Engineer: The binder is an antibody Fv covering a surface of Lin-28 homolog B made of aromatic-rich strands and the loops around them.

The target sequence is VLILSTAFFYVVCTCDEEPFEPILAGSGYCKWFNVRMGFGFISMTSSEGKPVDPPLDVFVHQSKLVMEGFRSLREGEQVEFTFKRSSKGLESLRVTGPGGGPCSGSDRRPKGKAPPLKHHFKGIIDHH

The starting Fv is VH: QVQLVQSGAEVKKPGSSVKVSCKASGYTFTFASINWVRQAPGQGLEWMGRVLEFIDATDYAEKFKKRVTITADKSTSTAYMELSSLRSEDTAVYYCARYTYQKSDKRYWGQGTLVTVSS VL: EIVLTQSPDFQSVTPKEKVTITCSANSAVRSVYWYQQKPDQSPKLWVHGTSHLVSGVPSRFSGSGSGTDFTLTINSLEAEDAATYYCHHEGSDTSTFGGGTKVEIK

Co-folded model of the target and the binder:
């Protein structure tokens, strides 16, 4: 029954997990980034080579930043990234500087450990 | 449609505390925050702090951080702002506002709660 | 810490005349919001991203600026535009309002 419920698991996973969403390419700049909390938003000005006006904000978590050392973004920093649409909004999957190089990052350094994403938002990245 | 409904007006004595509620409805779970902004009579808007919907954390304006506590109860979709050690200069209308980060044109405000601090 | 300074604090303007409100930041910011507030009402978002009017805002309003200097303009004042206008910057961990500009009909 549980094995024959593969369709049920598929339906449940589809209900809990985002439906098929393509991975898209975007570019823009860091709108702001909170180094203490390890997250921010990118103002996306181009998606799939087409202008986006007004810019759309894309959620970014420090774990998606391609760079050495402390992962952060500086306000106004130019970025290129992949992203997807989820039930919670637009979220980045991999973020680089221009031309695929490392992100520049912020000079700020937090005290202590960044707070975790709330339970329901952990699934954005992990699909469960 | 997103609605924010705040608790009613309060009259408080100096030295006491006030807790204002902000019940939100008509929205989907997303990247957003509940912000608290106050306005003294005849004065401008003053940001006090926020609670995030997606990170278990708050931000406070430096001026208020020793006296304000901002919380949220997910089960009732209600945010709270508690201000302690009240003084007469804390007399103001207190607003909650929901900022939806990925749609910058979508910002929703409560009706305001007048808190009067007098002897 | 970002500080927004609005000018003027107050304007009394003849109907159909142009209104100009400025907002100066103490260091560069990417964009500002503008709010309209009428007496005994909650603030209403009027402009976002410096220059994008919120749906329903009349086209006589415009926003512009960059860096440290931003402007809200009403190119032909109507009676219904009498209100106080606030500029607003949202930073990574703080949020700041300008002091406001009250606009009245003369």
């Amino acid at each position: 029954v549980l094995i024959l419920s593969t369709a049920f698991f598929y339906v449940v996973c589809t209900c809990d997990e985002e439906p098929f969403e393509p991975i898209l390419a975007g570019s823009g700049y860091c709108k702001w980034f909170n180094v203490r909390m390890g997250f921010g938003f990118i103002s996306m000005t181009s998606s799939e080579g087409k202008p986006v006006d007004p810019p759309l904000d894309v959620f970014v978590h420090q774990s998606k930043l391609v760079m050495e050392g402390f992962r952060s973004l500086r306000e106004g920093e130019q970025v290129e990234f992949t992203f997807k649409r989820s039930s919670k909004g637009l979220e980045s999957l991999r973020v680089t500087g221009p031309g695929g190089g490392p992100c520049s990052g912020s000079d700020r350094r937090p005290k202590g450990k960044a707070p975790p994403l709330k339970h329901h938002f952990k699934g954005i990245i992990d699909h469960h | 449609q997103v609605q924010l409904v705040q608790s009613g007006a309060e009259v408080k004595k100096p030295g006491s505390s006030v807790k204002v509620s902000c019940k939100a409805s008509g929205y989907t779970f997303t990247f957003a925050s509940i912000n608290w902004v106050r306005q003294a009579p005849g004065q401008g808007l003053e940001w006090m702090g926020r609670v995030l919907e997606f990170i278990d954390a708050t931000d406070y304006a430096e001026k208020f951080k020793k006296r304000v506590t901002i919380t949220a109860d997910k089960s009732t979709s209600t945010a709270y702002m508690e201000l302690s050690s009240l003084r007469s200069e804390d007399t103001a209308v207190y607003y909650c506002a929901r900022y939806t980060y990925q749609k910058s044109d979508k910002r929703y405000w409560g009706q305001g709660t007048l808190v009067t601090v007098s002897s | 810490e970002i500080v927004l300074t609005q000018s003027p604090d107050f304007q009394s303007v003849t109907p159909k005349e142009k209104v100009t409100i400025t907002c100066s930041a103490n260091s560069a910011v990417r964009s500002v919001y503008w709010y309209q507030q009428k007496p005994d009402q909650s603030p209403k978002l009027w402009v976002h991203g410096t220059s994008h009017l919120v749906s329903g805002v009349p086209s006589r309003f415009s926003g512009s600026g960059s860096g440290t200097d931003f402007t809200l303009t009403i190119n032909s004042l109507e009676a219904e535009d009498a209100a106080t206008y606030y500029c607003h910057h949202e930073g990574s961990d703080t949020s700041t309002f300008g002091g406001g500009t009250k606009v009245e009909i003369k």

What lies against that surface?

Analyst: Heavy F31, L52, F54 and Y101 meet the target's W32, M37, F39, F41 and F59, while the light chain reaches Y29, N34 and P54. Numbering runs sequentially along each chain, without an antibody scheme. Every structure here, and every verdict on whether binding rises, falls or holds, is computed rather than measured.

Engineer: The first round takes heavy I to N at position 55 and Y to L at 101, with light G to D at 91 and S to A at 92. What happens?

Analyst: Predicted binding is far weaker. Heavy I55 originally rests on the target's F39, heavy Y101 on W32 and F41, and light S92 on W32 and N34. The variant has no reliable pose, so no single change can be blamed.

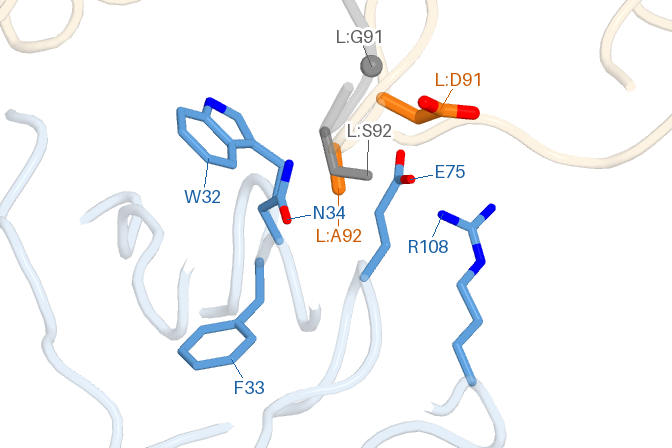
Light S92A and G91D near target W32, F33 and N34, with old side chains gray, new ones orange and target residues blue. Dashes in these pictures mark polar contacts in a single prediction; the text goes by what most predictions agree on, which may be fewer bonds.

Engineer: What about heavy T to Y at 30 and F to S at 31, with light R to Q at 30 and S to T at 92?

Analyst: That is far inferior by the score, with no dependable placement. Serine removes the heavy F31 ring that lies against the target's F41, F59, K88 and G89. This is a plausible cost, though the other changes also alter contacting residues.

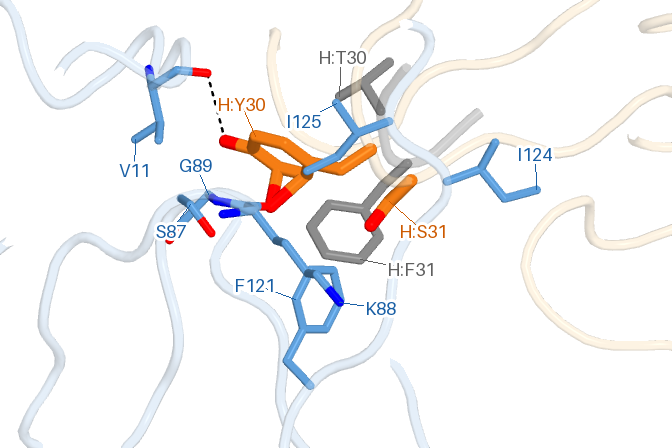
Heavy F31S and T30Y near target S87, K88 and G89.

Engineer: And heavy Q to Y at position 102, in CDR-H3?

Analyst: It is predicted to bind much more tightly and becomes the running best. Glutamine hydrogen-bonds to the backbone of the target's D57 and L90. Tyrosine lies against L56 and L90, pairs backbone to backbone with D57 and hydrogen-bonds to R85. A ring with a polar tip seems suited to these leucines and their charged neighbours. Heavy F31 also gains a backbone bond with the target's K88.

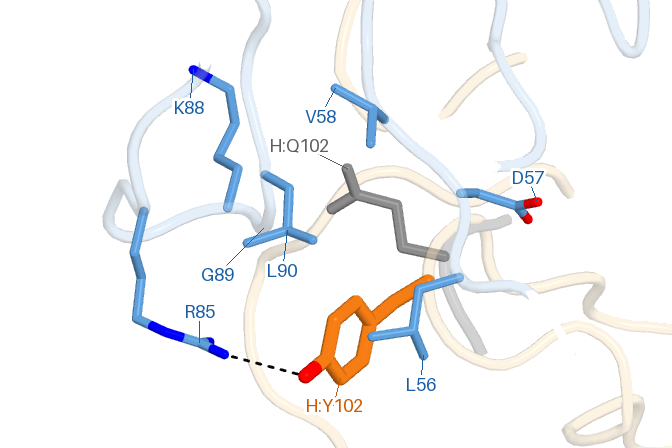
Heavy Q102Y among target L56, D57, R85 and L90.

Engineer: How about heavy L to I at 52 and Y to V at 101, with light R to Y at 30 and S to T at 31?

Analyst: Predicted binding is much weaker, and the pose is uncertain. In the running best, heavy L52 meets the target's M37 and F39, and light R30 meets Y29, E75 and G76. Valine also takes away the heavy Y101 ring beside W32 and F41, but the effects cannot be separated.

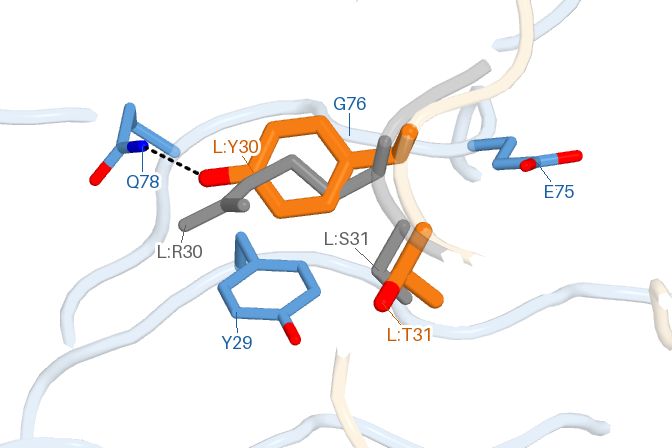
Light R30Y and S31T near target Y29, E75 and G76.

Engineer: Suppose the heavy chain takes F to L at 29, F to Y at 31, I to N at 55 and Y back to Q at 102.

Analyst: The result is about level by the score, so the running best stays. Heavy Q102 now only grazes the target. Heavy Y31 keeps phenylalanine's contacts and adds a hydrogen bond to the target's E91, while heavy N55 still meets F39. The new bond may offset the loss at 102, although nothing isolates it.

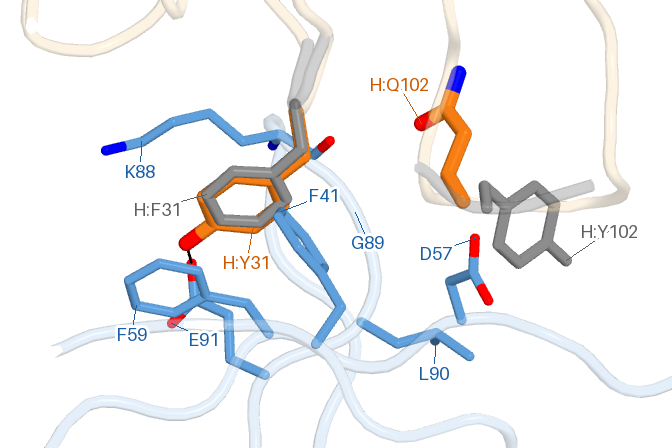
Heavy F31Y and Y102Q near target F41, D57, F59 and E91.

Engineer: What does heavy F to L at position 31 do alone?

Analyst: That variant is predicted to bind far more weakly. Leucine still reaches the target's F41 and F59 but loses K88, G89 and E91, and heavy T30 loses its bond to the K88 backbone. Being hydrophobic appears insufficient here: a broad, flat ring probably spans the gap between the target's phenylalanines and its K88 loop.

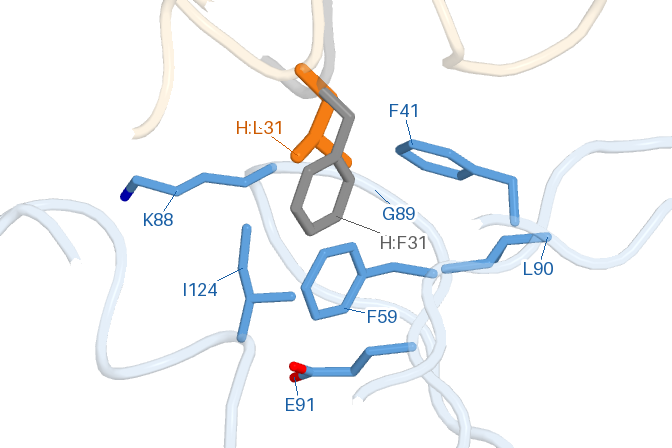
Heavy F31L near target F41, F59, K88 and E91.

Engineer: And heavy L to F at position 52, in CDR-H2?

Analyst: Predicted binding is stronger, making this the running best. Phenylalanine keeps leucine's contacts with the target's M37 and F39 and extends to W32, which heavy R50 stops touching. The larger ring likely fills this aromatic patch more completely. Light S92 also gains a hydrogen bond to the target's F33 backbone.

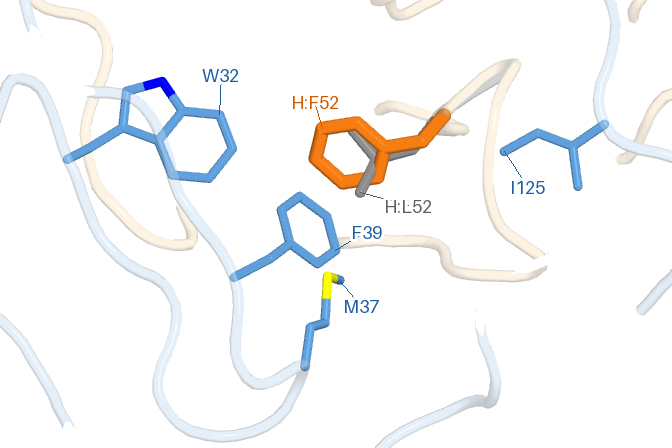
Heavy L52F beside target W32, M37 and F39.

Engineer: What comes of light D to T at position 93, in CDR-L3?

Analyst: Predicted binding is essentially unchanged, and the change is not kept. Aspartate forms a salt bridge with the target's R108, whereas threonine merely brushes R108 and N34. The bridge apparently adds little, perhaps because water competes for those charges.

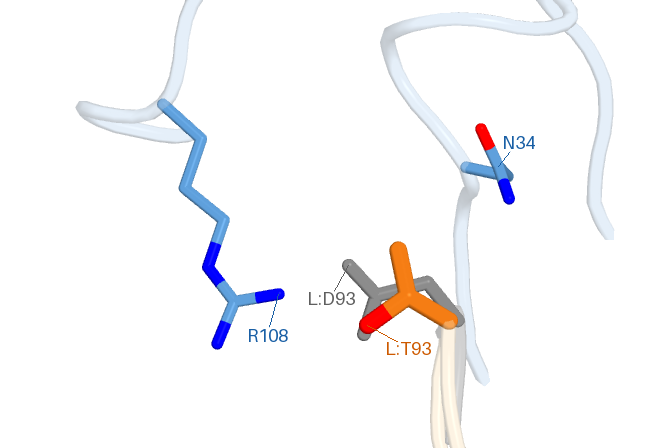
Light D93T near target N34 and R108.

Engineer: And light D to S at the same position?

Analyst: It is comparable by the score, so aspartate stays. Serine also gives up the bridge to the target's R108, and, as with threonine, light S92 loses its bond to the F33 backbone. Neither interaction looks essential.

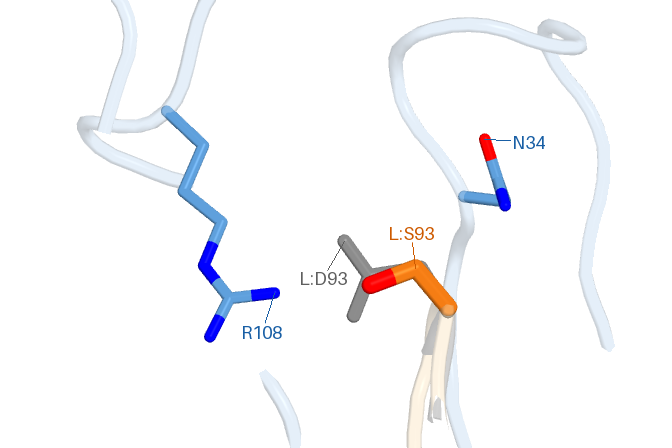
Light D93S near target N34 and R108.

Engineer: What follows from heavy I to N at 55, with light V to I at 29, R to T at 30 and H to Y at 52?

Analyst: This design is superior by the score and carries forward as the running best. Light T30 adds a side-chain hydrogen bond to the target's E75 while keeping the backbone one. Light Y52 retains histidine's bond to D53 and contacts with P54 and P55, and lies more fully against D53; aromatic rings often sit well on prolines. Heavy N55 still meets F39, and light I29 remains peripheral. The pose also shifts, so credit belongs to the set.

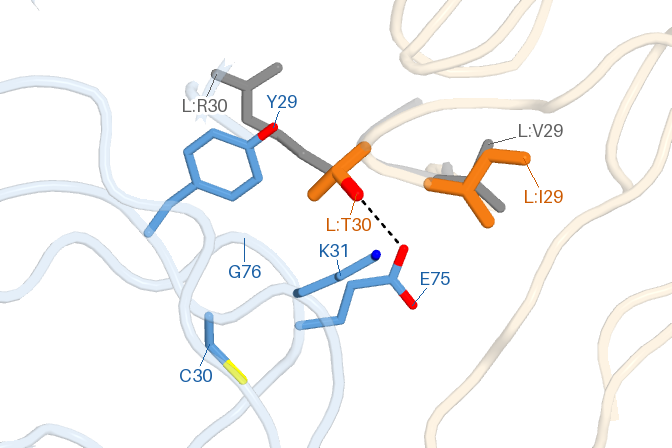
Light R30T and V29I near target Y29, E75 and G76.

Engineer: How about heavy R to D at 50, F to D at 52 and F to K at 54, with light Y to F at 33?

Analyst: Predicted binding is far weaker, with no trustworthy pose. Charges replace the heavy-chain rings that cover the target's W32, M37, F39, F41 and F59, and burying charge on such a nonpolar surface is probably costly. Light F33 also lacks the hydroxyl that bonded to the target's K31.

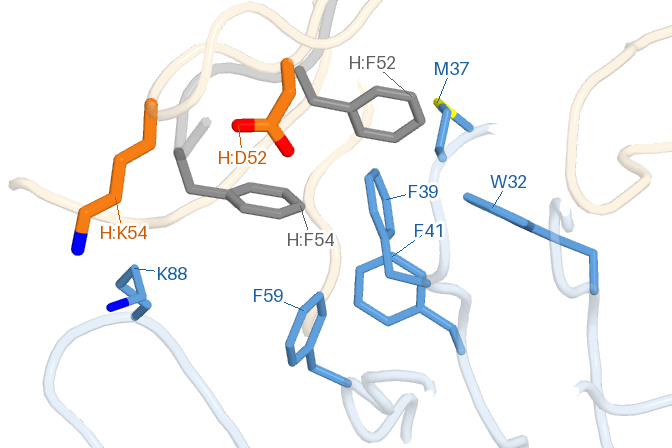
Heavy F52D and F54K, laid onto the earlier design's pose, near target W32, M37, F39 and F41.

Engineer: What about light S to G at position 92?

Analyst: Predicted binding holds about steady, and serine stays. Glycine loses contact with the target's F33 but keeps the backbone hydrogen bond to N34, which needs no side chain. That may be why the loss is tolerated.

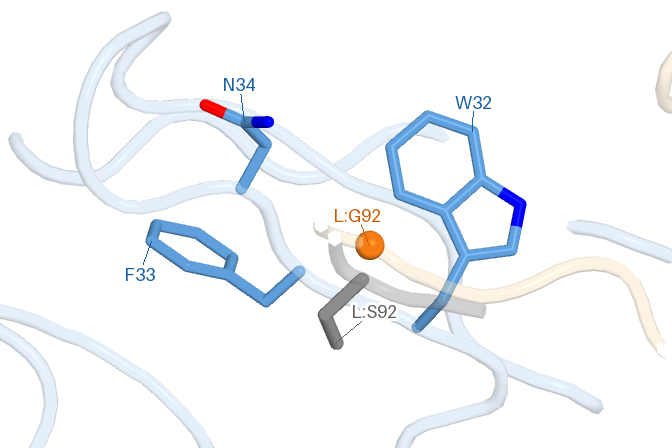
Light S92G beside target W32, F33 and N34.

Engineer: And light D to T at 93, now on this running best?

Analyst: The two are about equal by the score, so nothing is adopted. The bridge to the target's R108 disappears, while heavy D59 picks up contacts with N34 and M37. The charge at light 93 again seems dispensable.

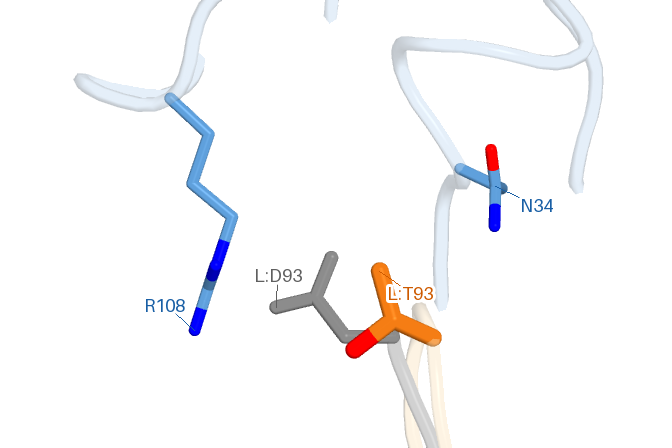
Light D93T with target N34 and R108.

Engineer: What happens with light E to Y at position 90?

Analyst: It is predicted to bind more weakly. Glutamate both touches and hydrogen-bonds to the target's W32; tyrosine only touches it. Heavy F54 also loses the target's F41, and heavy Y102 loses L56. Since the W32 bond vanishes in the glycine variant without evident cost, the likelier problem is a bulky ring disturbing the wider fit.

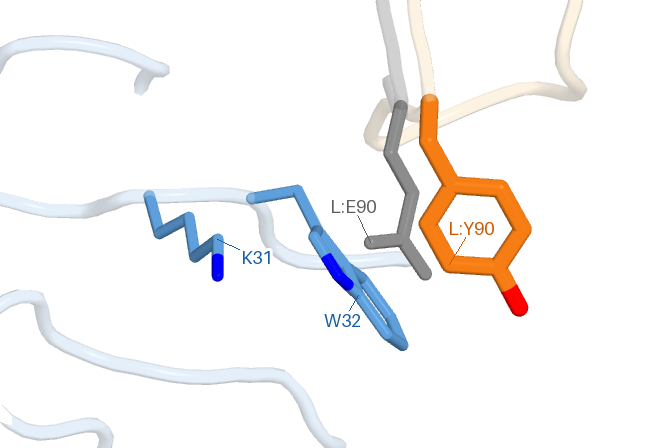
Light E90Y near target K31 and W32.

Engineer: Take heavy F to R at 29, F to W at 31 and Y to I at 101, with light A to T at 28.

Analyst: That combination is inferior by the score. Heavy W31 preserves phenylalanine's contacts and adds a bond to the target's L90 backbone. However, heavy I101 no longer reaches W32, and heavy Y102 loses L56 and its backbone pairing with D57. Heavy R29 and light T28 make little or no contact. A loosened CDR-H3 may be responsible, but which change causes that is unresolved.

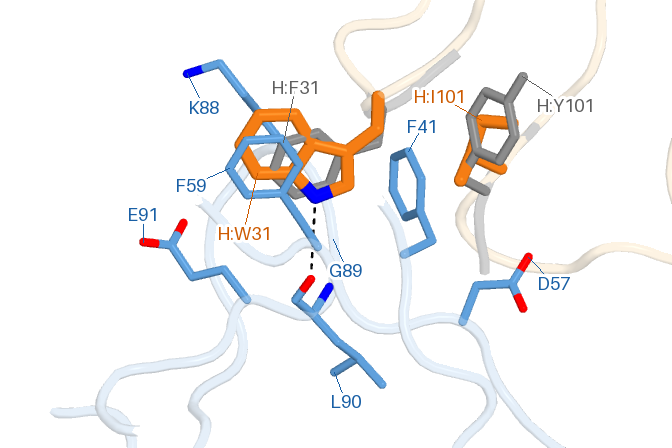
Heavy F31W and Y101I near target F41, D57, F59 and L90.

Engineer: And heavy F to K at position 29 alone?

Analyst: Predicted binding is much the same, leaving the running best in place. Phenylalanine has no lasting target contact in this design, and lysine only skims the target's S87 and K88. A position at the rim can apparently accept a charge.

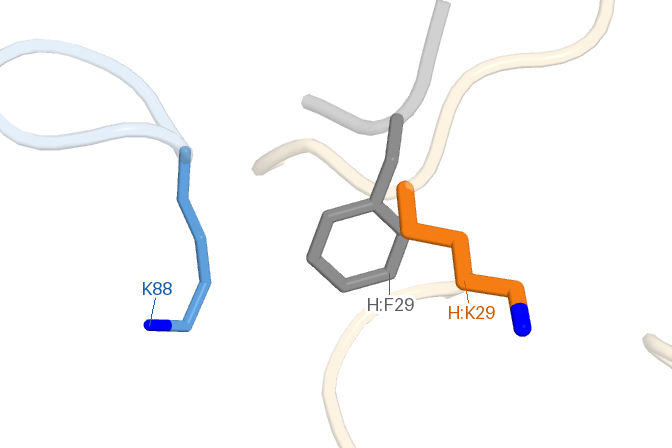
Heavy F29K near target K88.

Engineer: What of heavy F to P at 52 and S to D at 104, with light S to F at 92 and D to E at 93?

Analyst: The variant is predicted to bind far more weakly and cannot be placed reliably. Proline removes the ring covering the target's W32, M37 and F39 and may distort CDR-H2. Heavy D104 could repel the target's D57, and light F92 could crowd F33 and N34. These remain guesses without a pose.

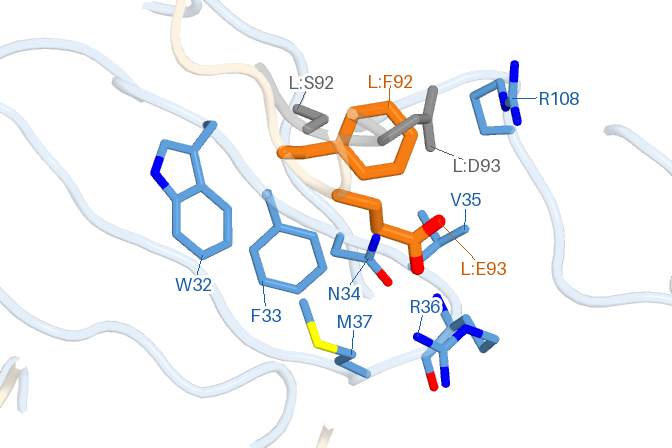
Light S92F and D93E, laid onto the earlier design's pose, near target F33, N34 and R108.

Engineer: Which design is best overall?

Analyst: The one carrying heavy F52, N55 and Y102 with light I29, T30 and Y52. Its predicted binding is far stronger than the start's, and its interface is modelled with confidence.

Its sequence is VH: QVQLVQSGAEVKKPGSSVKVSCKASGYTFTFASINWVRQAPGQGLEWMGRVFEFNDATDYAEKFKKRVTITADKSTSTAYMELSSLRSEDTAVYYCARYTYYKSDKRYWGQGTLVTVSS VL: EIVLTQSPDFQSVTPKEKVTITCSANSAITSVYWYQQKPDQSPKLWVHGTSYLVSGVPSRFSGSGSGTDFTLTINSLEAEDAATYYCHHEGSDTSTFGGGTKVEIK

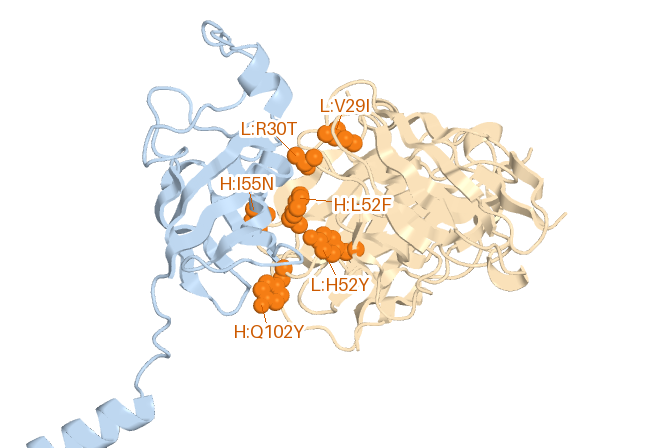
The whole final complex, with the target pale blue, the binder pale orange and side chains that differ from the start as orange spheres.

Engineer: So what does this target want from a binder?

Analyst: The predictions favor aromatic rings over its exposed hydrophobic strands. Single changes support phenylalanine at heavy 31 against the target's F41, F59 and K88 loop, phenylalanine at heavy 52 against W32, M37 and F39, and tyrosine at heavy 102 against L56, D57 and L90. Heavy F54 and Y101 complete that cover, though they are only altered in combinations.

Around it, the predictions favor light T30 bonding to the target's E75 and light Y52 lying on P54 and P55, as parts of a set. Heavy 29 tolerates lysine, and light 92 and 93 tolerate small neutral residues. What they disfavor is losing the ring at heavy 31, putting a bulky ring at light 90, and combinations that swap the central aromatics for smaller or charged side chains.